The binder covers a mostly helical surface of the regulatory protein RecX from a Bacteroidales bacterium, where lysines and arginines lie among aromatic side chains and a few acidic ones.

Target sequence: MILNRALTLEKAIQRAQFLCARQERCSYDIMVKLQQWQIPTKDIEKIIANLLENNFINNERYANMFARDKSRFNKWGPIKIAQALRAKRIPEIIIKESIGGLELKEDDCALIYILNKKASSIKAKSPSDLKAKLIRFGVSRGFEYGRVIEIINKYYGEIFE

The starting design is an 87-residue helical minibinder: SQEELEKKIDAVEKLLDKLKRQLREVEDALDEAYEDSEAMERLQARMEKLQAKIARAKDRLFRLIRVFGGIATEEDEAEEAAAEAAQ

Structure prediction before any mutation:
Amino acid sequence: MILNRALTLEKAIQRAQFLCARQERCSYDIMVKLQQWQIPTKDIEKIIANLLENNFINNERYANMFARDKSRFNKWGPIKIAQALRAKRIPEIIIKESIGGLELKEDDCALIYILNKKASSIKAKSPSDLKAKLIRFGVSRGFEYGRVIEIINKYYGEIFE
Amino acid sequence: SQEELEKKIDAVEKLLDKLKRQLREVEDALDEAYEDSEAMERLQARMEKLQAKIARAKDRLFRLIRVFGGIATEEDEAEEAAAEAAQ
């Protein structure tokens, strides 16, 4: 009985380590996967502790990678990135550090691109209507309101005014 | 032209979406094939190939966005010209 439980837990640890070796994961995502494998709650805690202790997972490493990838390749603004990391139960101090590590010029490029693409597809009644729709769109992608205004004014001010 | 650049970015984004769907399918298959060593070897090889394709597509996407935003280096623009010539 004790031997069978130890072997089952050892197999679950090895399977979880294999999962983490394939892709960077946060502790919340592993918890969800272990629940899907129907692992008992107390064993889930032990498996996550093992993964943390042996550096198979690290929430700071995950959050830094997540923020960089979502910003660079999905063109998410910082607010949307932060919301997604909160949903993964990442502590606020880690989220703040991950967002603070992003390159401002690269964030600007992403925002410029999504606003320009959106502007070409909007049917607007007036230049001021177009500007209002672009602001709402930029904010919906997770960019800070004041920053969206700055970018619009810098690149579209003559067109919209 | 800016319109041509937008078309390139869109094409790379669509490629990335396709490759990421294929990677998720391989990852799901790996979960189901755990303890089947022959299936795992084939799936791991396919996963590695997909990851390499995704990495190249991500590199190009990031470069194209920098070109669009006006912060591309001469190296970025040369790399993009070389990538187009190789098509």
């Amino acid at each position: 009985m004790i031997l069978n439980r130890a072997l089952t837990l050892e197999k679950a640890i090895q399977r979880a380590q294999f999962l983490c070796a394939r892709q960077e994961r946060c502790s919340y995502d592993i918890m969800v996967k272990l629940q899907q494998w129907q692992i008992p709650t107390k064993d889930i805690e032990k498996i996550i502790a093992n993964l943390l202790e042996n550096n198979f997972i690290n929430n700071e490493r995950y959050a830094n990678m997540f923020a960089r990838d979502k910003s660079r390749f999905n063109k998410w603004g910082p607010i949307k990135i932060a919301q997604a990391l909160r949903a993964k139960r990442i502590p606020e101090i880690i989220i703040k550090e991950s967002i603070g590590g992003l390159e401002l010029k690269e964030d600007d490029c992403a925002l410029i691109y999504i606003l320009n693409k959106k502007a070409s597809s909007i049917k607007a009644k007036s230049p001021s209507d177009l500007k209002a729709k672009l602001i709402r769109f930029g904010v919906s992608r997770g960019f800070e309101y004041g920053r969206v205004i700055e970018i619009i004014n810098k690149y579209y001010g003559e067109i919209f005014e | 032209s800016q319109e041509e650049l937008e078309k390139k970015i869109d094409a790379v984004e669509k490629l990335l979406d396709k490759l990421k769907r294929q990677l998720r399918e391989v990852e799901d298959a790996l979960d189901e094939a755990y303890e089947d060593s022959e299936a795992m070897e084939r799936l791991q090889a396919r996963m590695e190939k997909l990851q390499a394709k995704i990495a190249r597509a991500k590199d190009r996407l990031f470069r194209l966005i920098r070109v669009f935003g006006g912060i591309a280096t001469e190296e970025d623009e040369a790399e993009e010209a070389a990538a187009e010539a190789a098509q």

All structures here are computed models, and all binding outcomes are predictions drawn from them rather than measurements. Each mutant is made from, and compared with, the best design so far, called the baseline. Residues of RecX are marked as the target's; all others belong to the binder.

## Mutant 1: E6Q and Q44A

If E6Q in helix 1 and Q44A in helix 2 were adopted, would they be worth keeping?

Result: No, predicted binding declines. Position 6 trades a hydrogen bond to target N116 for hydrogen bonding and packing with target Y113. A44 rests against target F18, which Q44 only grazes, and E27 gains a salt bridge to target R25. These contacts do not explain the decline, and neither mutation can be blamed alone.

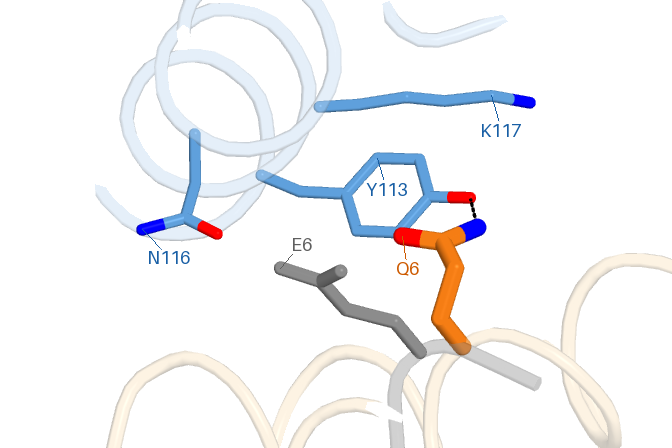
E6Q beside target Y113, N116 and K117, with the old side chain gray, the new one orange and target residues blue. Here and below, any dashes link polar atoms that lie close in one sampled model; only those that persist from model to model count as bonds in the text.

## Mutant 2: K58R

Would K58R, in helix 2, be a gain or a loss for binding?

Result: A large predicted loss. Like lysine, arginine forms a salt bridge with target D69 and lies against target F73. Elsewhere, F62 gains contact with target F73 and Q2 loses its hydrogen bond to target N116. The bulkier charged group may fit less well, but the contacts hardly account for so large a drop.

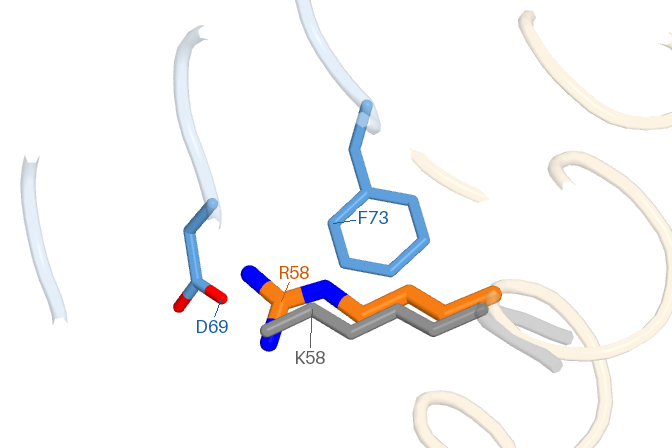
K58R with target D69 and F73.

## Mutant 3: I9W and F62D

Would ordering I9W in helix 1 with F62D in helix 2 give a better binder?

Result: No, a far worse one is predicted. In the baseline, I9 leans on target Y113, and F62 on target R72 and E106. The mutant cannot be placed reliably, so its contacts are unknown. Crowding by tryptophan and an acid close to target E106 are both possible causes.

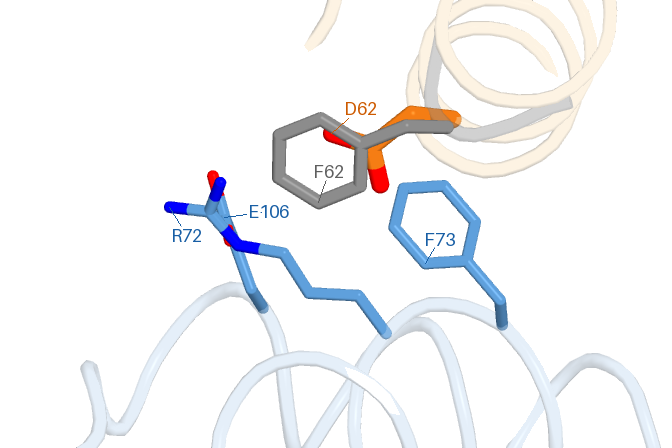
F62D with target R72, F73 and E106.

## Mutant 4: D31Y

How does D31Y, in helix 1, fare against the target compared with the baseline?

Result: It is predicted to fare worse. Tyrosine gives up the salt bridge to target K33 and settles against target R15 and W37. Nearby, D28 pairs with target K33, while E27 reaches target L19 and R25. The new contacts apparently fail to make up for removing an acid from this basic patch.

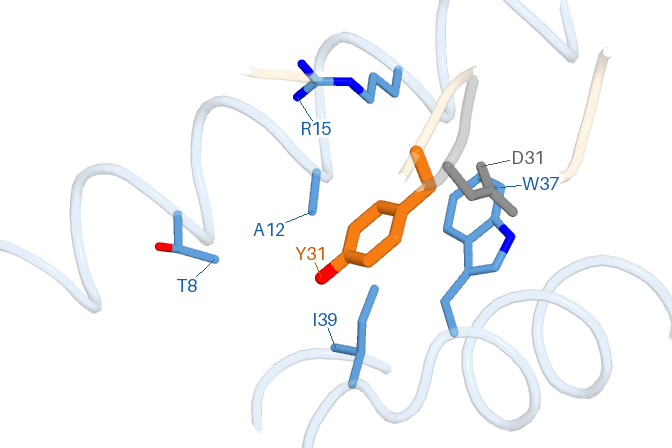
D31Y near target R15 and W37, with the old binder laid onto the new pose.

## Mutant 5: E27D

If E27D were adopted in helix 1, would it be worth keeping?

Result: Yes, predicted binding improves. Glutamate only brushes target R22 and Q23, whereas aspartate forms salt bridges with target R22 and R25 and a backbone hydrogen bond with target R22. I71 also gains contact with target E106. The charge is unchanged, so the shorter side chain probably positions it better. E27D joins the baseline.

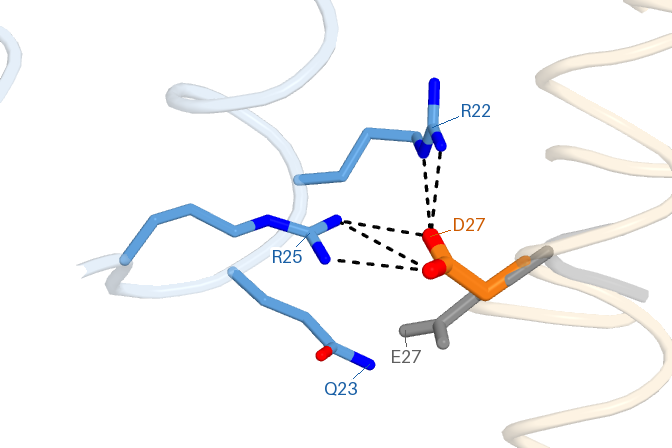
E27D with target R22, Q23 and R25.

## Mutant 6: L23E and F68Y

Would L23E in helix 1 plus F68Y in helix 2 be a gain or a loss?

Result: A predicted gain. E23 hydrogen-bonds to target Q23, which leucine scarcely reaches. Y68 keeps the ring's packing against target I112, Y113 and N116 and adds a hydrogen bond to the last of these. Meanwhile E6 loses its hydrogen bond to target N116, and M47 its contact with target R22. Either new polar contact could be responsible, and both mutations enter the baseline.

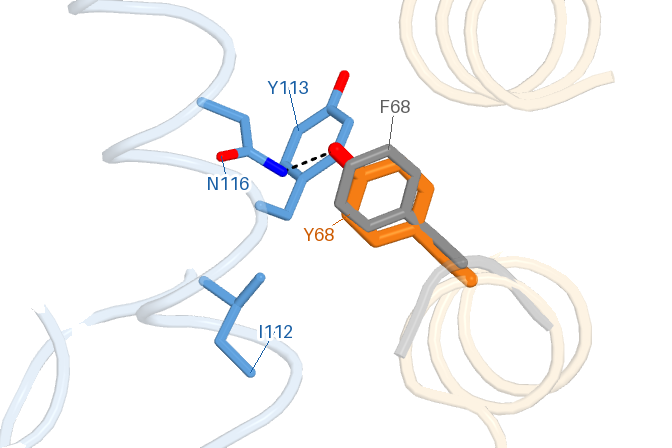
F68Y with target I112, Y113 and N116.

## Mutant 7: E3K and F62R

Would ordering E3K in helix 1 with F62R in helix 2 give a better binder?

Result: No, an equivalent one is expected. Position 3 has no lasting target contact in either form. R62 still lies along target R72 and adds salt bridges to target E103 and E106, while R66 also pairs with target E106. Repulsion from target R72 may cancel these attractions. The baseline stands.

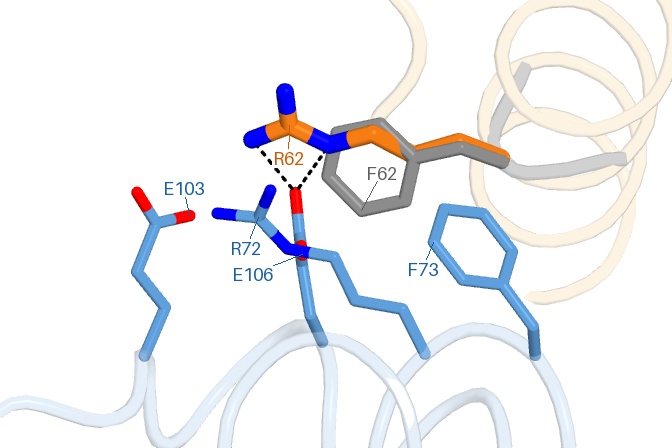
F62R with target R72, F73, E103 and E106.

## Mutant 8: I65L

How does I65L, in helix 2, compare with the baseline?

Result: It fares about equally in the prediction. Leucine stays against target K75 and Y113 but loses isoleucine's contact with target C109. The site seems to accept a differently branched hydrophobic side chain of the same size. I65 is retained.

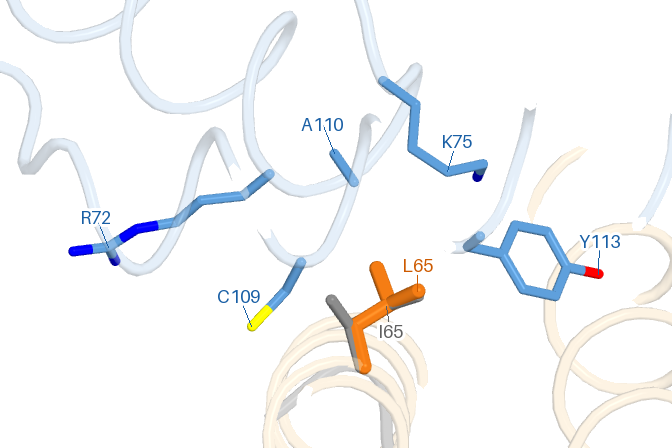
I65L with target K75, C109 and Y113.

## Mutant 9: F62R

Would F62R be worth keeping if adopted on its own?

Result: Not especially; predicted binding barely changes. Arginine turns phenylalanine's packing against target E106 into a salt bridge, and R66 pairs with target E103 and E106. R62 also presses close to the positive target R72, which plausibly offsets the benefit. Extra salt bridges need not make a better design.

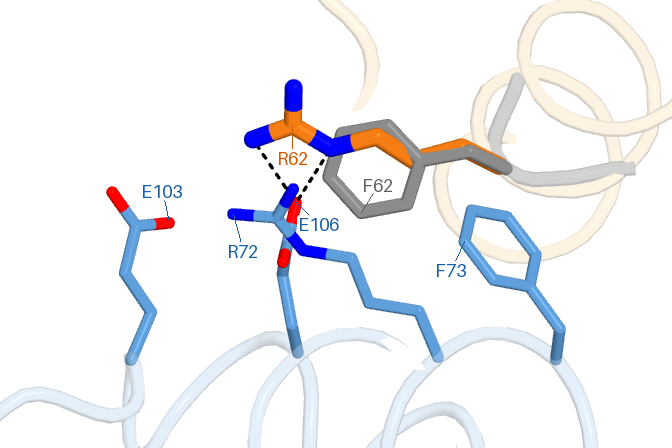
F62R among target R72, F73, E103 and E106.

## Mutant 10: E13K

Would E13K, in helix 1, be a gain or a loss for binding?

Result: A large predicted loss. The salt bridge to target K75 disappears, and the new lysine merely skims target F73. E35 also loses a salt bridge to target K11. The likely cause is the charge reversal, which puts a positive side chain where the target offers a positive partner.

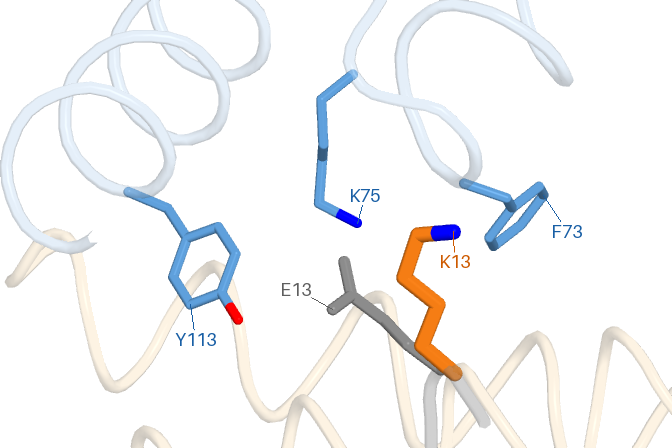
E13K with target F73, K75 and Y113.

## Mutant 11: E13D and I65L

Would ordering E13D together with I65L give a better binder?

Result: No, the prediction is an equivalent binder. Aspartate preserves the salt bridge to target K75, while leucine again touches target K75 and Y113 and lets go of target C109. Each mutation conserves the chemistry of its position, which may be why so little changes. Neither is carried forward.

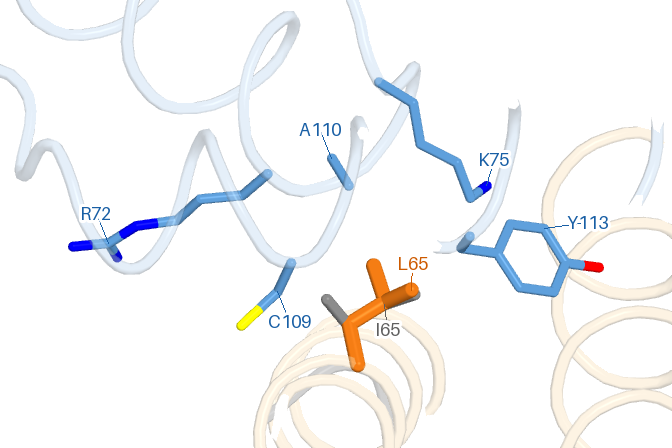
I65L among target R72, K75, C109, A110 and Y113.

## Mutant 12: E13W and K58Y

How does the combination of E13W and K58Y fare against the baseline?

Result: It is predicted to fare far worse. Large neutral rings replace the residues that form salt bridges with target K75 and D69, and no trustworthy bound arrangement emerges. Lost charge pairing and added bulk could both contribute, and the effects of the two mutations cannot be separated.

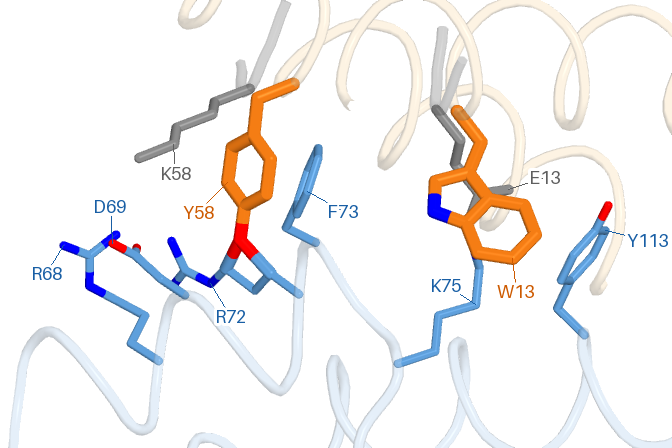
K58Y and E13W with target D69, F73, K75 and Y113.

## Mutant 13: E13D

If E13D alone were adopted, would it be worth keeping?

Result: Not especially; computed binding hardly moves. The shorter acid still pairs with target K75, suggesting that charge matters more than length here. The salt bridge from E35 to target K11 is lost, as it is with E13K, so that loss is unlikely to explain the steep fall of the lysine mutant.

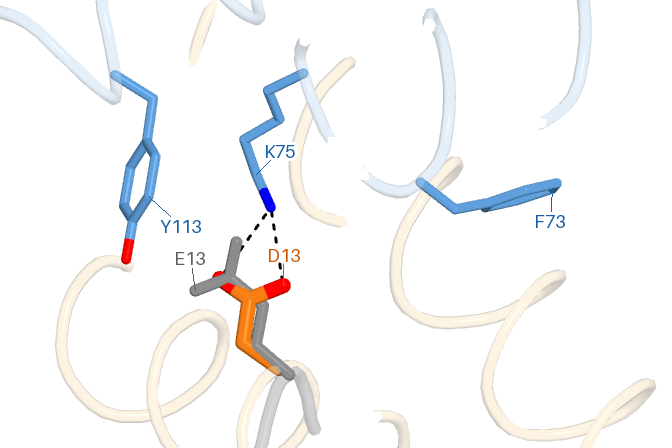
E13D with target F73, K75 and Y113.

## Mutant 14: K7R and F62R

Would K7R in helix 1, combined with F62R, be a gain or a loss?

Result: Neither one, by prediction. Position 7 makes no consistent contact with the target as lysine or arginine. R62 and R66 again pair with target E106, and R62 again sits against the like-charged target R72. The same trade-off appears to apply, and the baseline is unchanged.

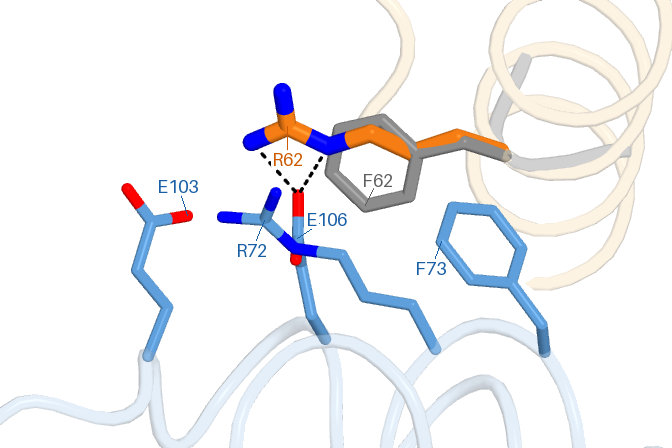
F62R beside target R72, F73, E103 and E106.

## Mutant 15: S37K

Would ordering S37K, in helix 2, give a better binder?

Result: No, an equivalent binder is predicted. Neither serine nor lysine holds a contact with the target, so the added charge probably has little to act on.

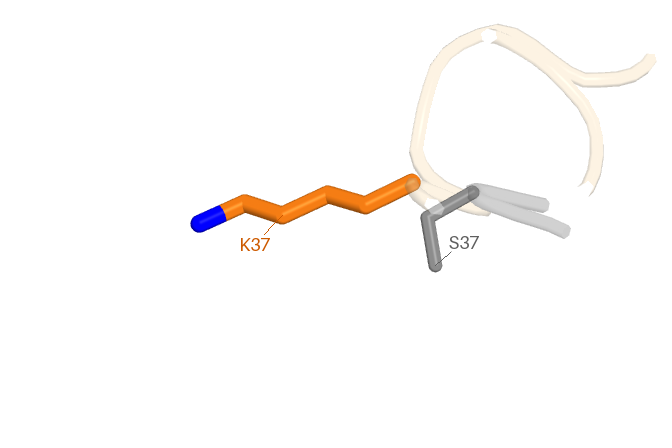
S37K, with no target residue close enough to be drawn.

## Mutant 16: L30M and Y34F

How does L30M in helix 1, with Y34F in the following loop, compare with the baseline?

Result: It is expected to fare about equally. Methionine keeps leucine's contact with target R22 and extends to target F18. Phenylalanine keeps tyrosine's contacts with target R15 and F18 and adds target Q14. The hydroxyl seems dispensable in this pairing, but the wider packing brings no clear advantage, and neither mutation is kept.

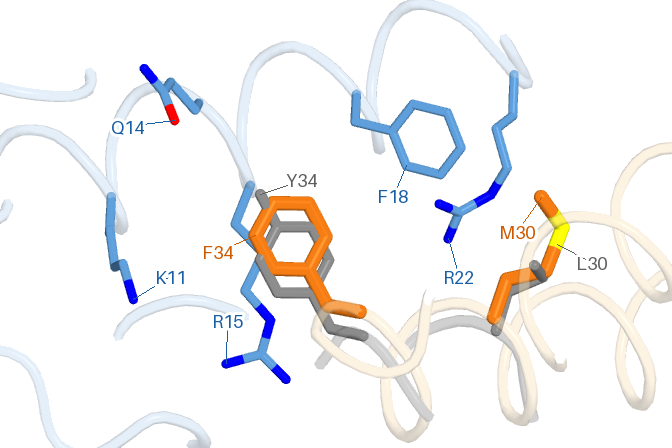
Y34F and L30M with target Q14, R15, F18 and R22.

## Mutant 17: E6Q and Y68D

If E6Q and Y68D were adopted, would they be worth keeping?

Result: No, predicted binding declines. Aspartate gives up tyrosine's packing across target I112, Y113 and N116, along with its hydrogen bond, and only grazes target Y113. Q6 gains a hydrogen bond to target Y113 but leaves target K117, and E35 parts from target K11. Losing the ring is a plausible cause, although E6Q appears in an earlier unfavorable pair and may contribute.

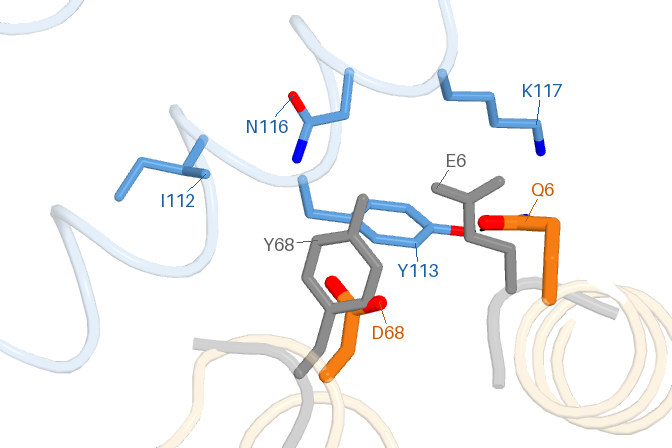
Y68D and E6Q with target I112, Y113, N116 and K117.

## Mutant 18: D10V

Would D10V, in helix 1, be a gain or a loss for binding?

Result: Neither one is predicted. The salt bridge to target K117 goes, and valine makes only glancing contact with target Y113 and K117. E13 gains a hydrogen bond to target Y113. Either that bond compensates or the salt bridge contributes little. D10 stays.

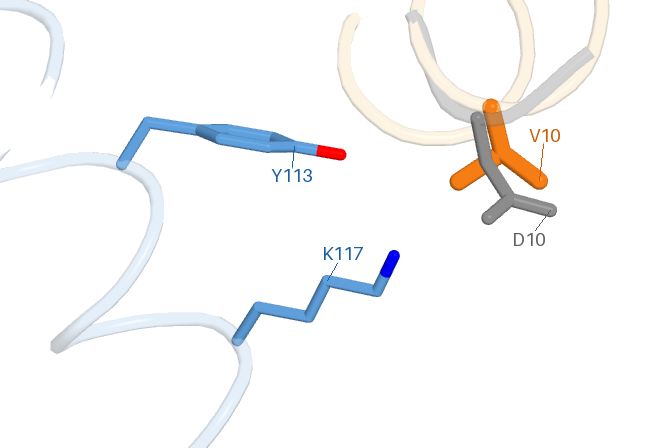
D10V with target Y113 and K117.

## What this target wants from a binder

The best design is mutant 6, which carries L23E, E27D and F68Y. It is predicted to bind far better than the starting design, and its interface is modelled with confidence.

Final sequence: SQEELEKKIDAVEKLLDKLKRQEREVDDALDEAYEDSEAMERLQARMEKLQAKIARAKDRLFRLIRVYGGIATEEDEAEEAAAEAAQ

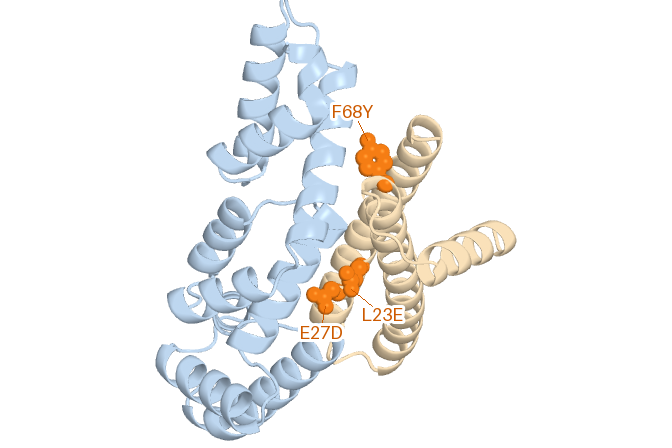
The whole final complex, with the target pale blue, the binder pale orange and the side chains that differ from the start as orange spheres.

The predictions favor acids along helix 1, facing the target's basic residues. Position 13 accepts glutamate or aspartate opposite target K75. Position 27 does better with aspartate than glutamate beside target R22 and R25, and position 31 does better with aspartate than tyrosine near target R15, K33 and W37. The acid at position 10 appears replaceable.

On helix 2, the predictions favor lysine at 58 against target D69 and F73, and either isoleucine or leucine at 65 against target K75 and Y113. Position 62 accepts phenylalanine or arginine, both able to lie along target R72. Tyrosine at 68, spanning target I112, Y113 and N116, is favored jointly with glutamate at 23 on helix 1. Further packing comes from I9, L16, L30, Y34, M40, L61 and I71, although no mutant isolates their contributions.

The changes to avoid, as predicted, are a charge reversal at 13, tyrosine at 31 and even the conservative arginine at 58. The pairs I9W with F62D and E13W with K58Y are strongly disfavored, and E6Q with either Q44A or Y68D is also disfavored. The mutations tried at positions 3, 7 and 37, which have no lasting contact with the target, offer no predicted gain.